# Designing a minibinder against NifZ

The target is the nitrogen fixation protein NifZ from Corallincola.

Target sequence: MLNSKFEVGGKVRLIRNVRDDGSYIGKPTIIDGEEMRRGKLLVRRGEVGYVRHVGMFLQDQVIYQVHFLDIDKTIGCRENELIDGDALWQDNLFEYGDNVQLGLSLSRDGEVFANKGDPVSVLGVYRQQDQPTEYRVQWQDQELLLPEKALIAVSC

Starting binder: MELEEVAKKLGISEEELEIILSYIAKKYKEKGLSPEQIKLIIKNHLKSILKGSYAPLYRVFFTDDIKDEEGKKALKILKKKLVFVFN

Structure prediction before any mutation:
Amino acid sequence: MLNSKFEVGGKVRLIRNVRDDGSYIGKPTIIDGEEMRRGKLLVRRGEVGYVRHVGMFLQDQVIYQVHFLDIDKTIGCRENELIDGDALWQDNLFEYGDNVQLGLSLSRDGEVFANKGDPVSVLGVYRQQDQPTEYRVQWQDQELLLPEKALIAVSC
Amino acid sequence: MELEEVAKKLGISEEELEIILSYIAKKYKEKGLSPEQIKLIIKNHLKSILKGSYAPLYRVFFTDDIKDEEGKKALKILKKKLVFVFN
């Protein structure tokens, strides 16, 4: 018996952006000195939809065909890209691929090593129920794991 | 080679995998991507599939109804590899 989390007709919410190029990599890809642009946004995280079909792919992955009413699009979604449509949702300010900056200076053992305003790139978003959103970011040549309050949008 | 490894992981032949990838590439070309962009995306898709992330497959094949013959041929290959759909 298939042990799917959601049923046909069920209300679900997308928790991750879906783009038209299928790209799902944490770093820009460069060809002949040109960085590949991210595809167009098809469905923004936080959109609500309804399950039209449920399938099992390769006997180990539940895949949902979800209809997002406001944009009238049907998108194939993996189970871990969805939550119950009535579950508490708090949008994350930044998403994978965003270029942002530090909102405060960072120190280690009393020594400041990174400054407010330093540019950082979002490499991943980590969300757990009942815990603050965290971001894995690229700062210079290092990866840092930071709370959302440590980041701000790039000013002009 | 990545093609051999991906084909083995999916339980299909390399020829069958090329049919699937050709359809994916066609969809990207229709969206205006250059051959160089498509080549890179396909390479990254192969790496993603090897790590067990199948978004490249289900984003293409489970998103819209597939009506053209090339897409139907590719979907037929994927369906023989254990796609169950509940209505």
């Amino acid at each position: 018996m298939l042990n799917s989390k959601f049923e046909v007709g069920g209300k679900v919410r997308l928790i991750r952006n879906v783009r038209d190029d299928g790209s799902y990599i944490g770093k820009p890809t460069i060809i002949d000195g040109e960085e590949m642009r991210r595809g167009k946004l098809l469905v923004r995280r936080g959109e609500v939809g309804y399950v039209r079909h449920v399938g099992m792919f390769l006997q180990d992955q539940v895949i949902y065909q979800v209809h997002f009413l406001d944009i009238d699009k049907t998108i194939g979604c993996r189970e871990n890209e969805l939550i119950d449509g009535d579950a508490l949702w708090q949008d994350n300010l930044f998403e994978y691929g965003d270029n942002v900056q530090l909102g405060l200076s960072l120190s280690r053992d009393g020594e400041v090593f990174a400054n407010k305003g330093d540019p950082v790139s979002v490499l991943g978003v980590y969300r757990q129920q009942d815990q603050p959103t965290e971001y894995r970011v690229q700062w210079q040549d290092q990866e840092l794991l930071l709370p959302e309050k440590a980041l701000i949008a790039v000013s002009c | 080679m990545e093609l051999e490894e991906v084909a083995k992981k999916l339980g299909i032949s390399e020829e069958e995998l090329e049919i699937i990838l050709s359809y994916i590439a066609k969809k990207y070309k229709e969206k205006g991507l250059s051959p160089e962009q498509i080549k890179l995306i396909i390479k990254n898709h192969l790496k993603s599939i090897l790590k067990g992330s199948y978004a490249p497959l289900y984003r293409v094949f489970f998103t819209d109804d597939i009506k053209d013959e090339e897409g139907k041929k590719a979907l037929k290959i994927l369906k023989k590899k254990l796609v169950f759909v509940f209505n």

All structures and binding effects described here were computed, and none was measured.

## The binder's tail and the surface around target Phe57

The first variant, V85I, was predicted to strengthen binding and became the running best. Val85, in the binder's tail, had only grazed target Val54 and Gly55. Isoleucine packed against target Leu2 and formed a backbone hydrogen bond with target Val54, so its extra carbon may have helped seat the tail.

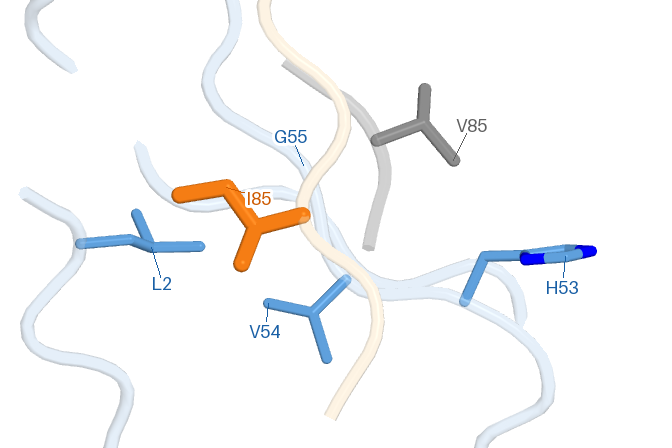
V85I beside target Leu2, Val54 and Gly55, with the old side chain gray, the new one orange and target residues blue. The close-ups each come from a single predicted structure, whose polar contacts are dashed; some don't hold up in repeat predictions, and the text doesn't count them.

Y58N, in binder helix 4, was expected to hurt and was dropped. The tyrosine had lain against target Ile63, Gly76, Cys77 and Arg78 and hydrogen-bonded to target Glu81. With asparagine, no reliable complex was modelled, probably because a short amide cannot cover the same surface.

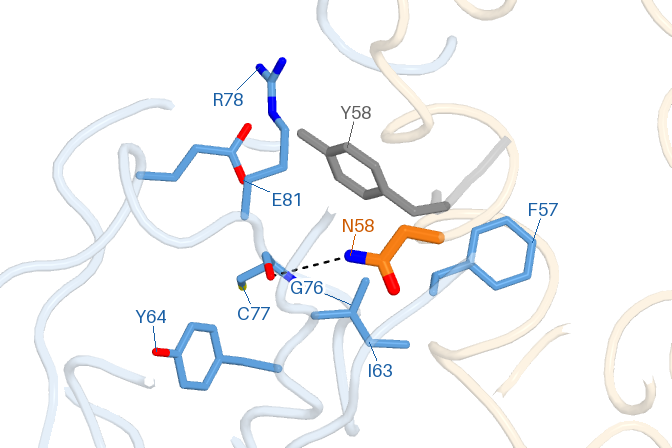
Y58N with target Ile63, Gly76, Cys77, Arg78 and Glu81.

The helix 1 replacement L10K was computed to be highly unfavorable. The leucine had barely reached target Leu58, yet with lysine the binder's placement became uncertain. So small a contact does not explain the result, although a charge here might disturb the binder's own packing.

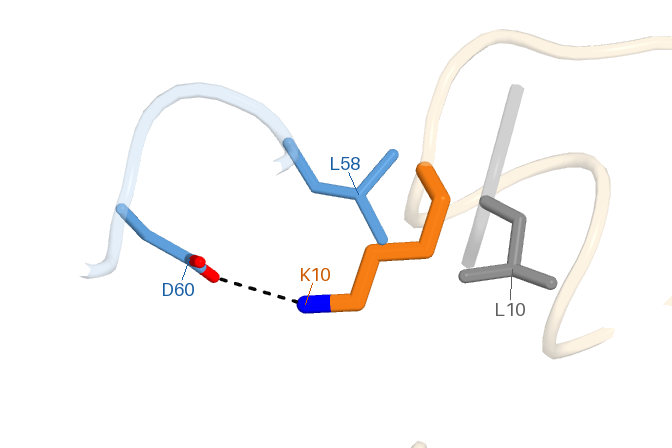
L10K near target Leu58 and Asp60.

S48D/Y54I/K81W was predicted to weaken binding greatly, and it gave no dependable pose. In the binder, Ser48 had lacked a steady contact, Tyr54 had packed against target Phe57, Leu58 and Gln61, and Lys81 had rested on target Leu58. Losing the tyrosine ring was a plausible cause, but the three effects could not be separated.

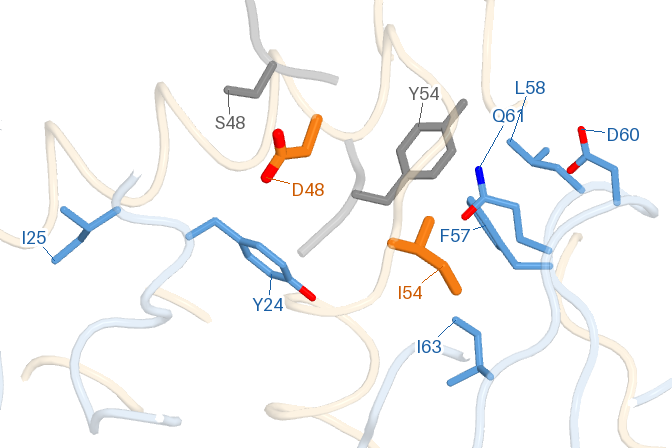
Y54I and S48D with target Tyr24, Ile25, Phe57, Leu58 and Gln61.

I41E/S48N/I85V was likewise expected to hurt badly. It put a charge where binder Ile41 had packed against target Met36, changed the non-contacting Ser48 and undid the first replacement. No convincing complex emerged, so the blame could not be assigned.

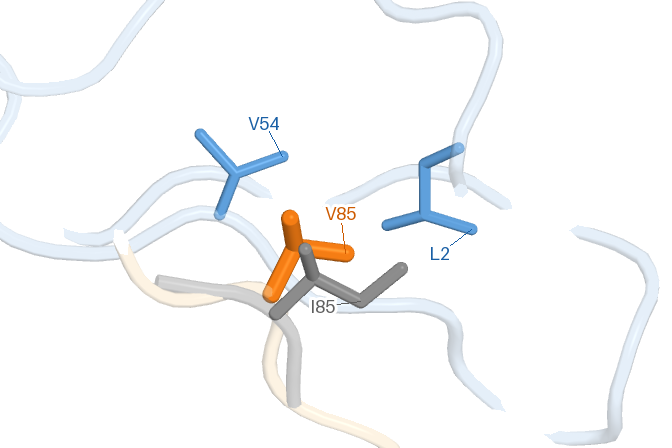
I85V beside target Leu2 and Val54.

## Around target Arg78

S53D was computed to be favorable and joined Ile85 in the running best. The serine, in the loop before binder helix 4, had made no lasting contact. Aspartate formed a salt bridge with target Arg78 and a hydrogen bond with target Gln61, while binder Tyr54 and Ala55 gained contacts. Pairing opposite charges probably outweighed the losses at target Asp20 and Asp21.

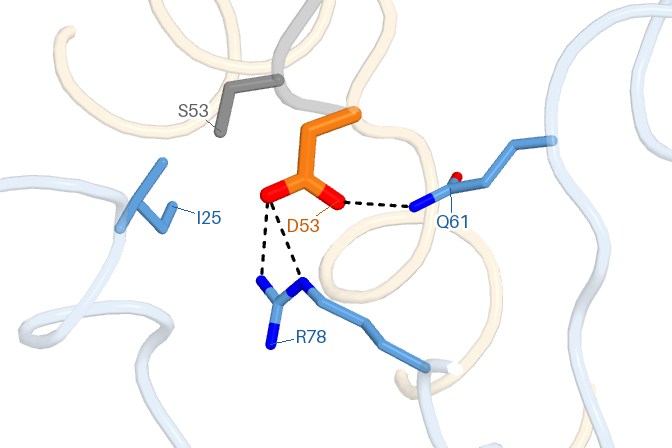
S53D with target Gln61 and Arg78.

For A55K/R59H/V83L, the predicted effect was very harmful, and the pose could no longer be trusted. Binder Ala55 had sat against target Arg78, where lysine would add bulk and a like charge. Binder Arg59 had formed a salt bridge with target Glu81 that histidine would struggle to keep, and Val83 had paired with the backbone of target Met56. Any of these replacements could have contributed.

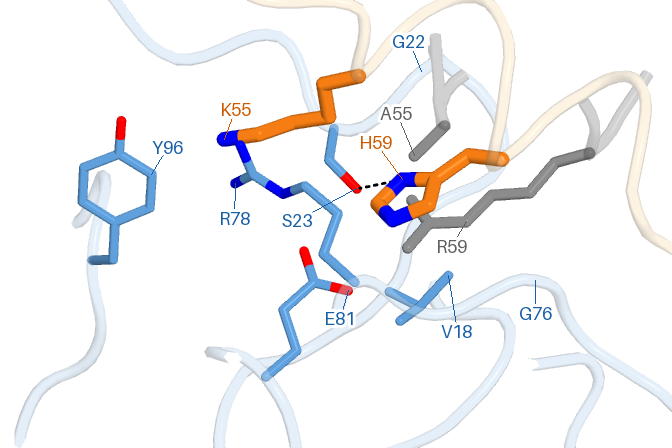
R59H and A55K with target Val18, Gly22, Gly76, Arg78 and Glu81.

## The target surface from Asp20 to Lys40

N44H, in binder helix 3, was predicted to weaken binding and was set aside. Asparagine had scarcely touched target Gly22, whereas histidine packed against target Tyr24 and Ile25 and hydrogen-bonded to the Tyr24 backbone. Elsewhere, binder Asp64 lost its salt bridge with target Lys73, which may have offset the gain.

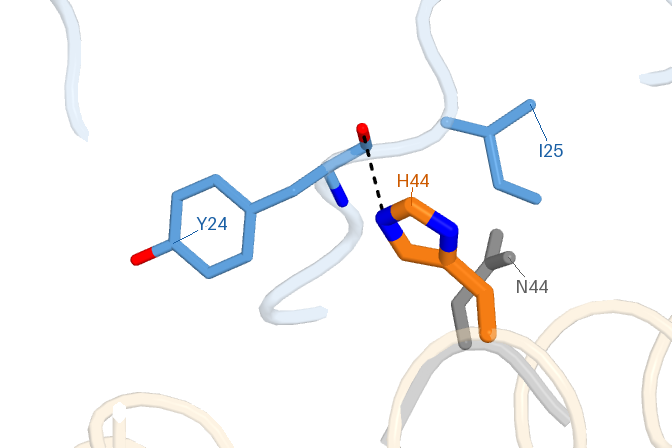
N44H near target Tyr24 and Ile25, with the old binder laid onto the new pose.

Y28F/L33E/N44H was expected to help, and all three replacements entered the running best. In binder helix 2, Phe28 still packed against target Asp20 but lacked the tyrosine's hydrogen bond. The loop residue Leu33 had made no steady contact, while glutamate formed salt bridges with target Arg37 and Lys40. Binder His44 now hydrogen-bonded to the backbone of target Asp21 and packed against that residue, Ile31 and Met36.

Because N44H alone had been computed to be unfavorable, the gain apparently required at least one of its companions. The new salt bridges were a likely contributor, but no variant isolated them.

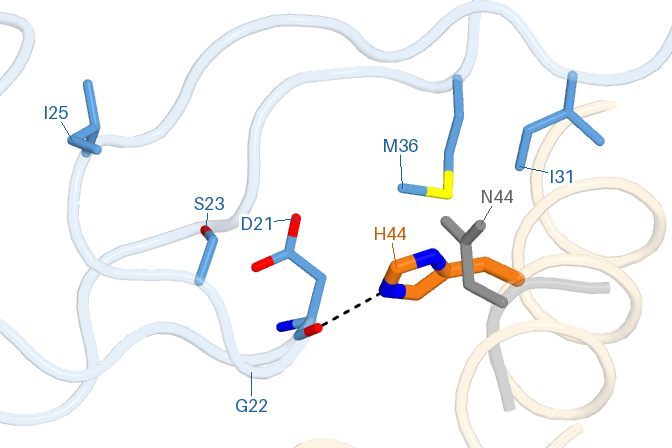
N44H with target Asp21, Gly22, Ile31 and Met36.

## The binder's C terminus and helix 4

N87H was predicted to be harmless, but offered no advantage and was not kept. The binder's last residue merely exchanged faint contacts with target Val8 and His53 for one with target Glu7.

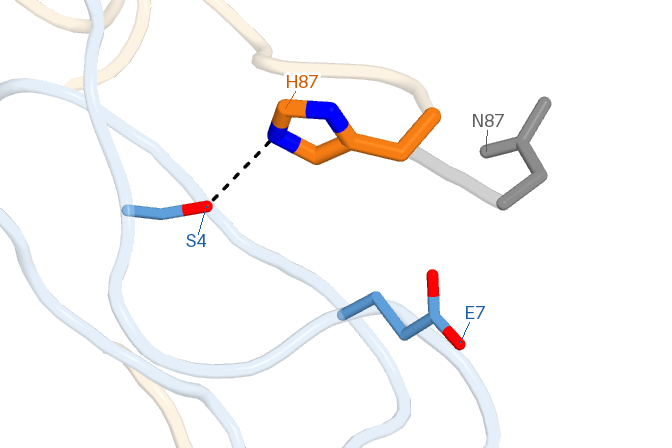
N87H near target Ser4 and Glu7, with the old binder laid onto the new pose.

L57M, in helix 4, was computed to be strongly unfavorable. Both side chains packed against target Phe57, so the local contacts did not explain the difference. Binder Asp64 lost its salt bridge with target Arg52 and its packing against target Thr74, suggesting that the more flexible methionine shifted the following loop.

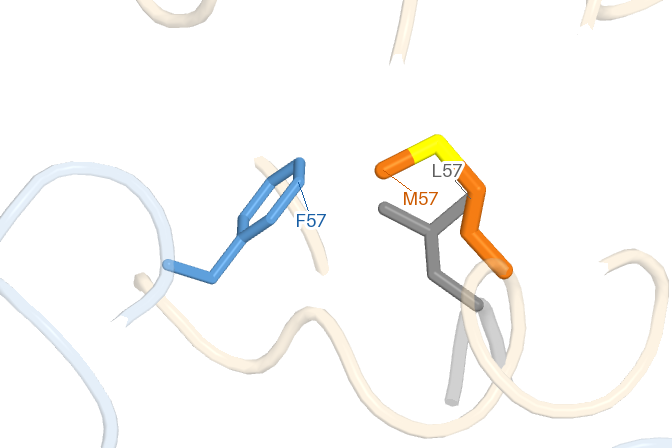
L57M against target Phe57.

Y54K/A55Y/N87Q was expected to hurt severely. Binder Lys54 kept contact with target Phe57 and Leu58 and gained a salt bridge with target Asp60, but lost target Gln61. The bulky Tyr55 still met target Arg78 but no longer Gly22, and Gln87 made no steady contact. Binder Glu33, Gln37 and His44 each lost a polar interaction, so reshaping helix 4 may have unsettled distant parts of the interface.

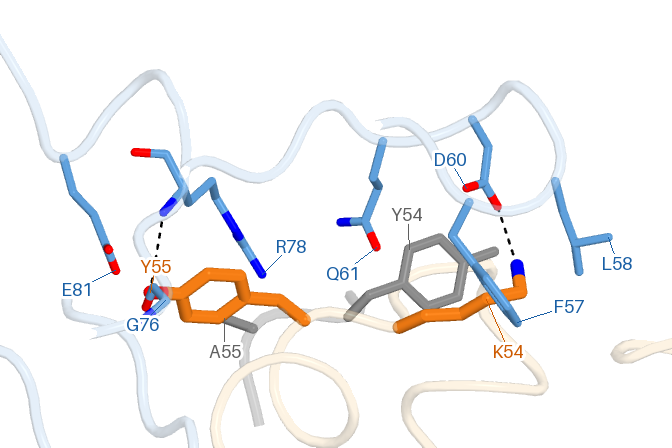
Y54K and A55Y with target Phe57, Leu58, Asp60, Gln61 and Arg78.

N87S was computed to be neutral, leaving the running best unchanged. Serine only brushed target Val8, consistent with a terminus that contributed little.

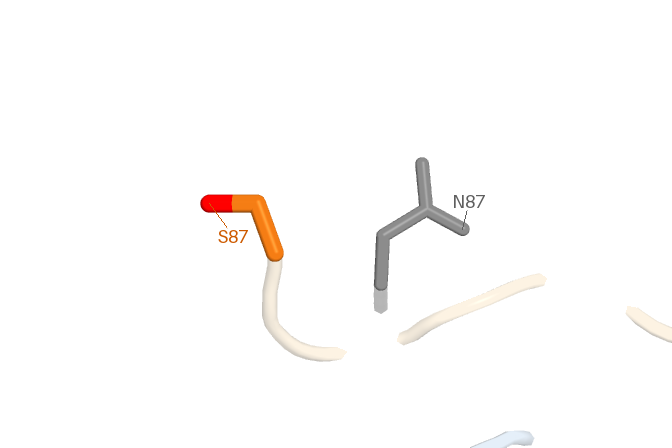
N87S, with the old binder laid onto the new pose and no target residue close enough to draw.

## Binder helix 3 and the hydrophobic contacts

K43H/H44L/K47F, all in helix 3, was predicted to weaken binding sharply. Binder His43 stayed against target Ile31 but lost the lysine's salt bridge with target Asp32. Leu44 kept only the contact with target Met36, having no side-chain donor for the target Asp21 backbone. Phe47 packed against target Ile31, which the lysine had only skimmed, but this apparently could not repay the lost polar interactions.

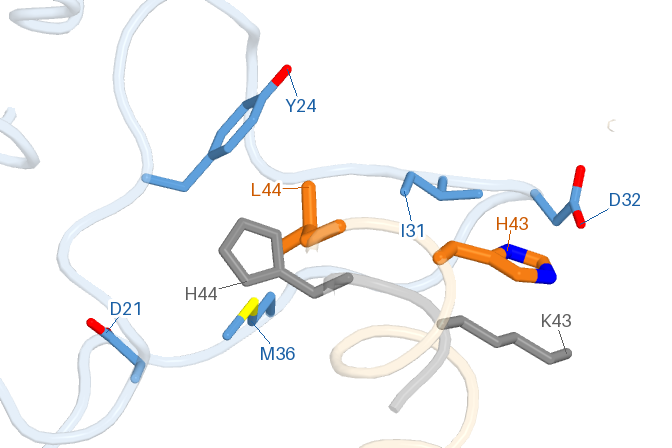
H44L and K43H with target Asp21, Ile31, Asp32 and Met36.

L10F/I41T/L78V was computed to be very unfavorable. Binder Phe10 added target Leu58 to the existing Phe57 contact, and Val78 in helix 5 still met target Phe57. The smaller, polar Thr41 nearly lost target Met36, while binder Glu33 and His44 also shed contacts. Looser packing along helix 3 was one possible cause, though no replacement was tested alone.

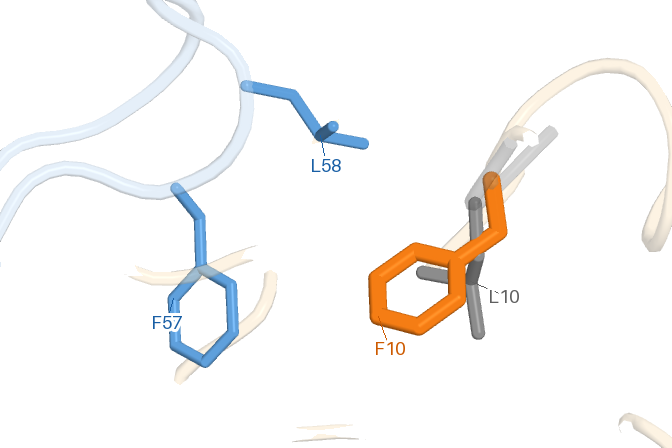
L10F beside target Phe57 and Leu58.

Y58W/F62Q/N87I was predicted to be harmful. Binder Trp58 retained target Phe57 and Ile63 but lost Gly76, Arg78 and the hydrogen bond to Gln61. In the next loop, Gln62 gave up the phenylalanine's packing against target Ile63 and its backbone bond with target Gly76, while Ile87 had no steady partner. The two original rings probably fitted this surface better.

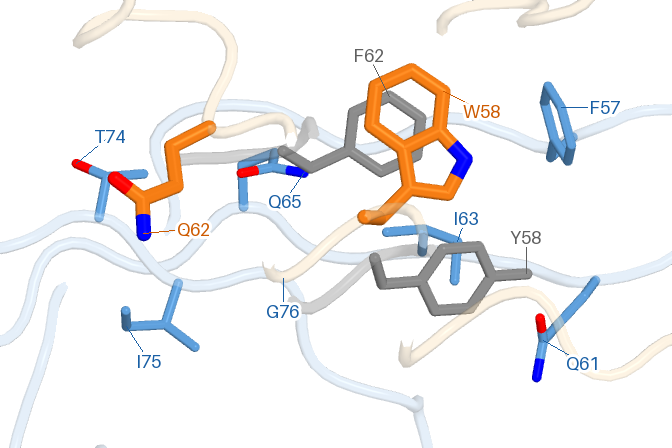
Y58W and F62Q with target Phe57, Gln61, Ile63 and Gly76.

L82I, in the binder's tail, was expected neither to help nor to hurt and was not adopted. Isoleucine lost contact with target Met56 but kept Gly55, Phe57 and Ile63, apparently covering enough of the same hydrophobic patch.

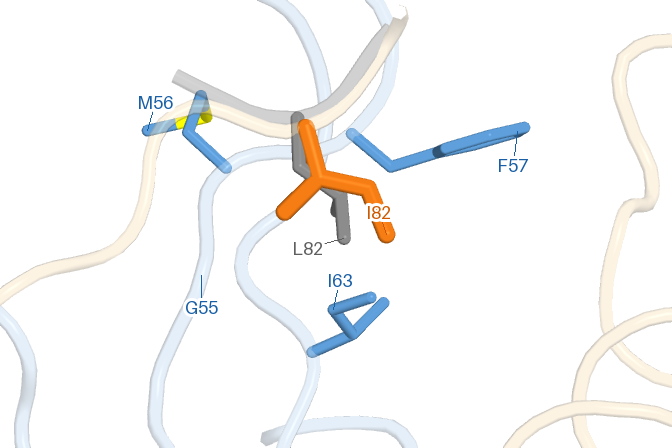
L82I with target Gly55, Met56, Phe57 and Ile63.

## What the predictions favor

The overall best carried Y28F/L33E/N44H/S53D/V85I. It had a confidently modelled interface and was predicted to bind far better than the starting design.

Final binder: MELEEVAKKLGISEEELEIILSYIAKKFKEKGESPEQIKLIIKHHLKSILKGDYAPLYRVFFTDDIKDEEGKKALKILKKKLVFIFN

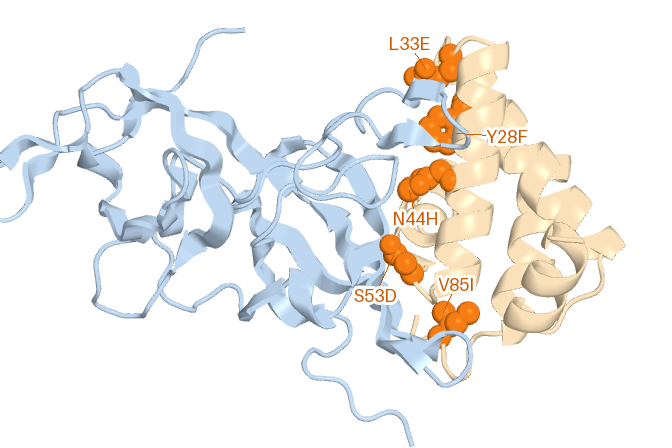
The final complex, with the target pale blue, the binder pale orange and side chains that differ from the start as orange spheres.

The predictions favor hydrophobic cover over target Phe57, Leu58 and Ile63. The binder supplied it with aromatic rings at Tyr54, Tyr58 and Phe62, leucines at 10, 57 and 78, and leucine or isoleucine at 82. Its tail paired with the target backbone through Val83 and did better with isoleucine than valine at 85. A second patch, target Ile31 and Met36, was covered by binder Leu40, Ile41 and His44, although the histidine was favored only alongside Phe28 and Glu33.

Around these patches, the predictions favor complementary charges: binder Asp53 at target Arg78, Glu33 at Arg37 and Lys40, Lys43 at Asp32, Arg59 at Glu81, and Asp64 at Arg52. Of these, only Asp53 was tested alone. Binder position 87 tolerated histidine or serine without benefit.

The predictions argue against lysine at binder position 10, methionine at 57 and asparagine at 58. With less certainty, since the replacements came in groups, they also discourage bulk at 55, polar residues at 41 and loss of the rings at 54 and 62. Extra local contacts did not guarantee a predicted gain when interactions elsewhere were lost.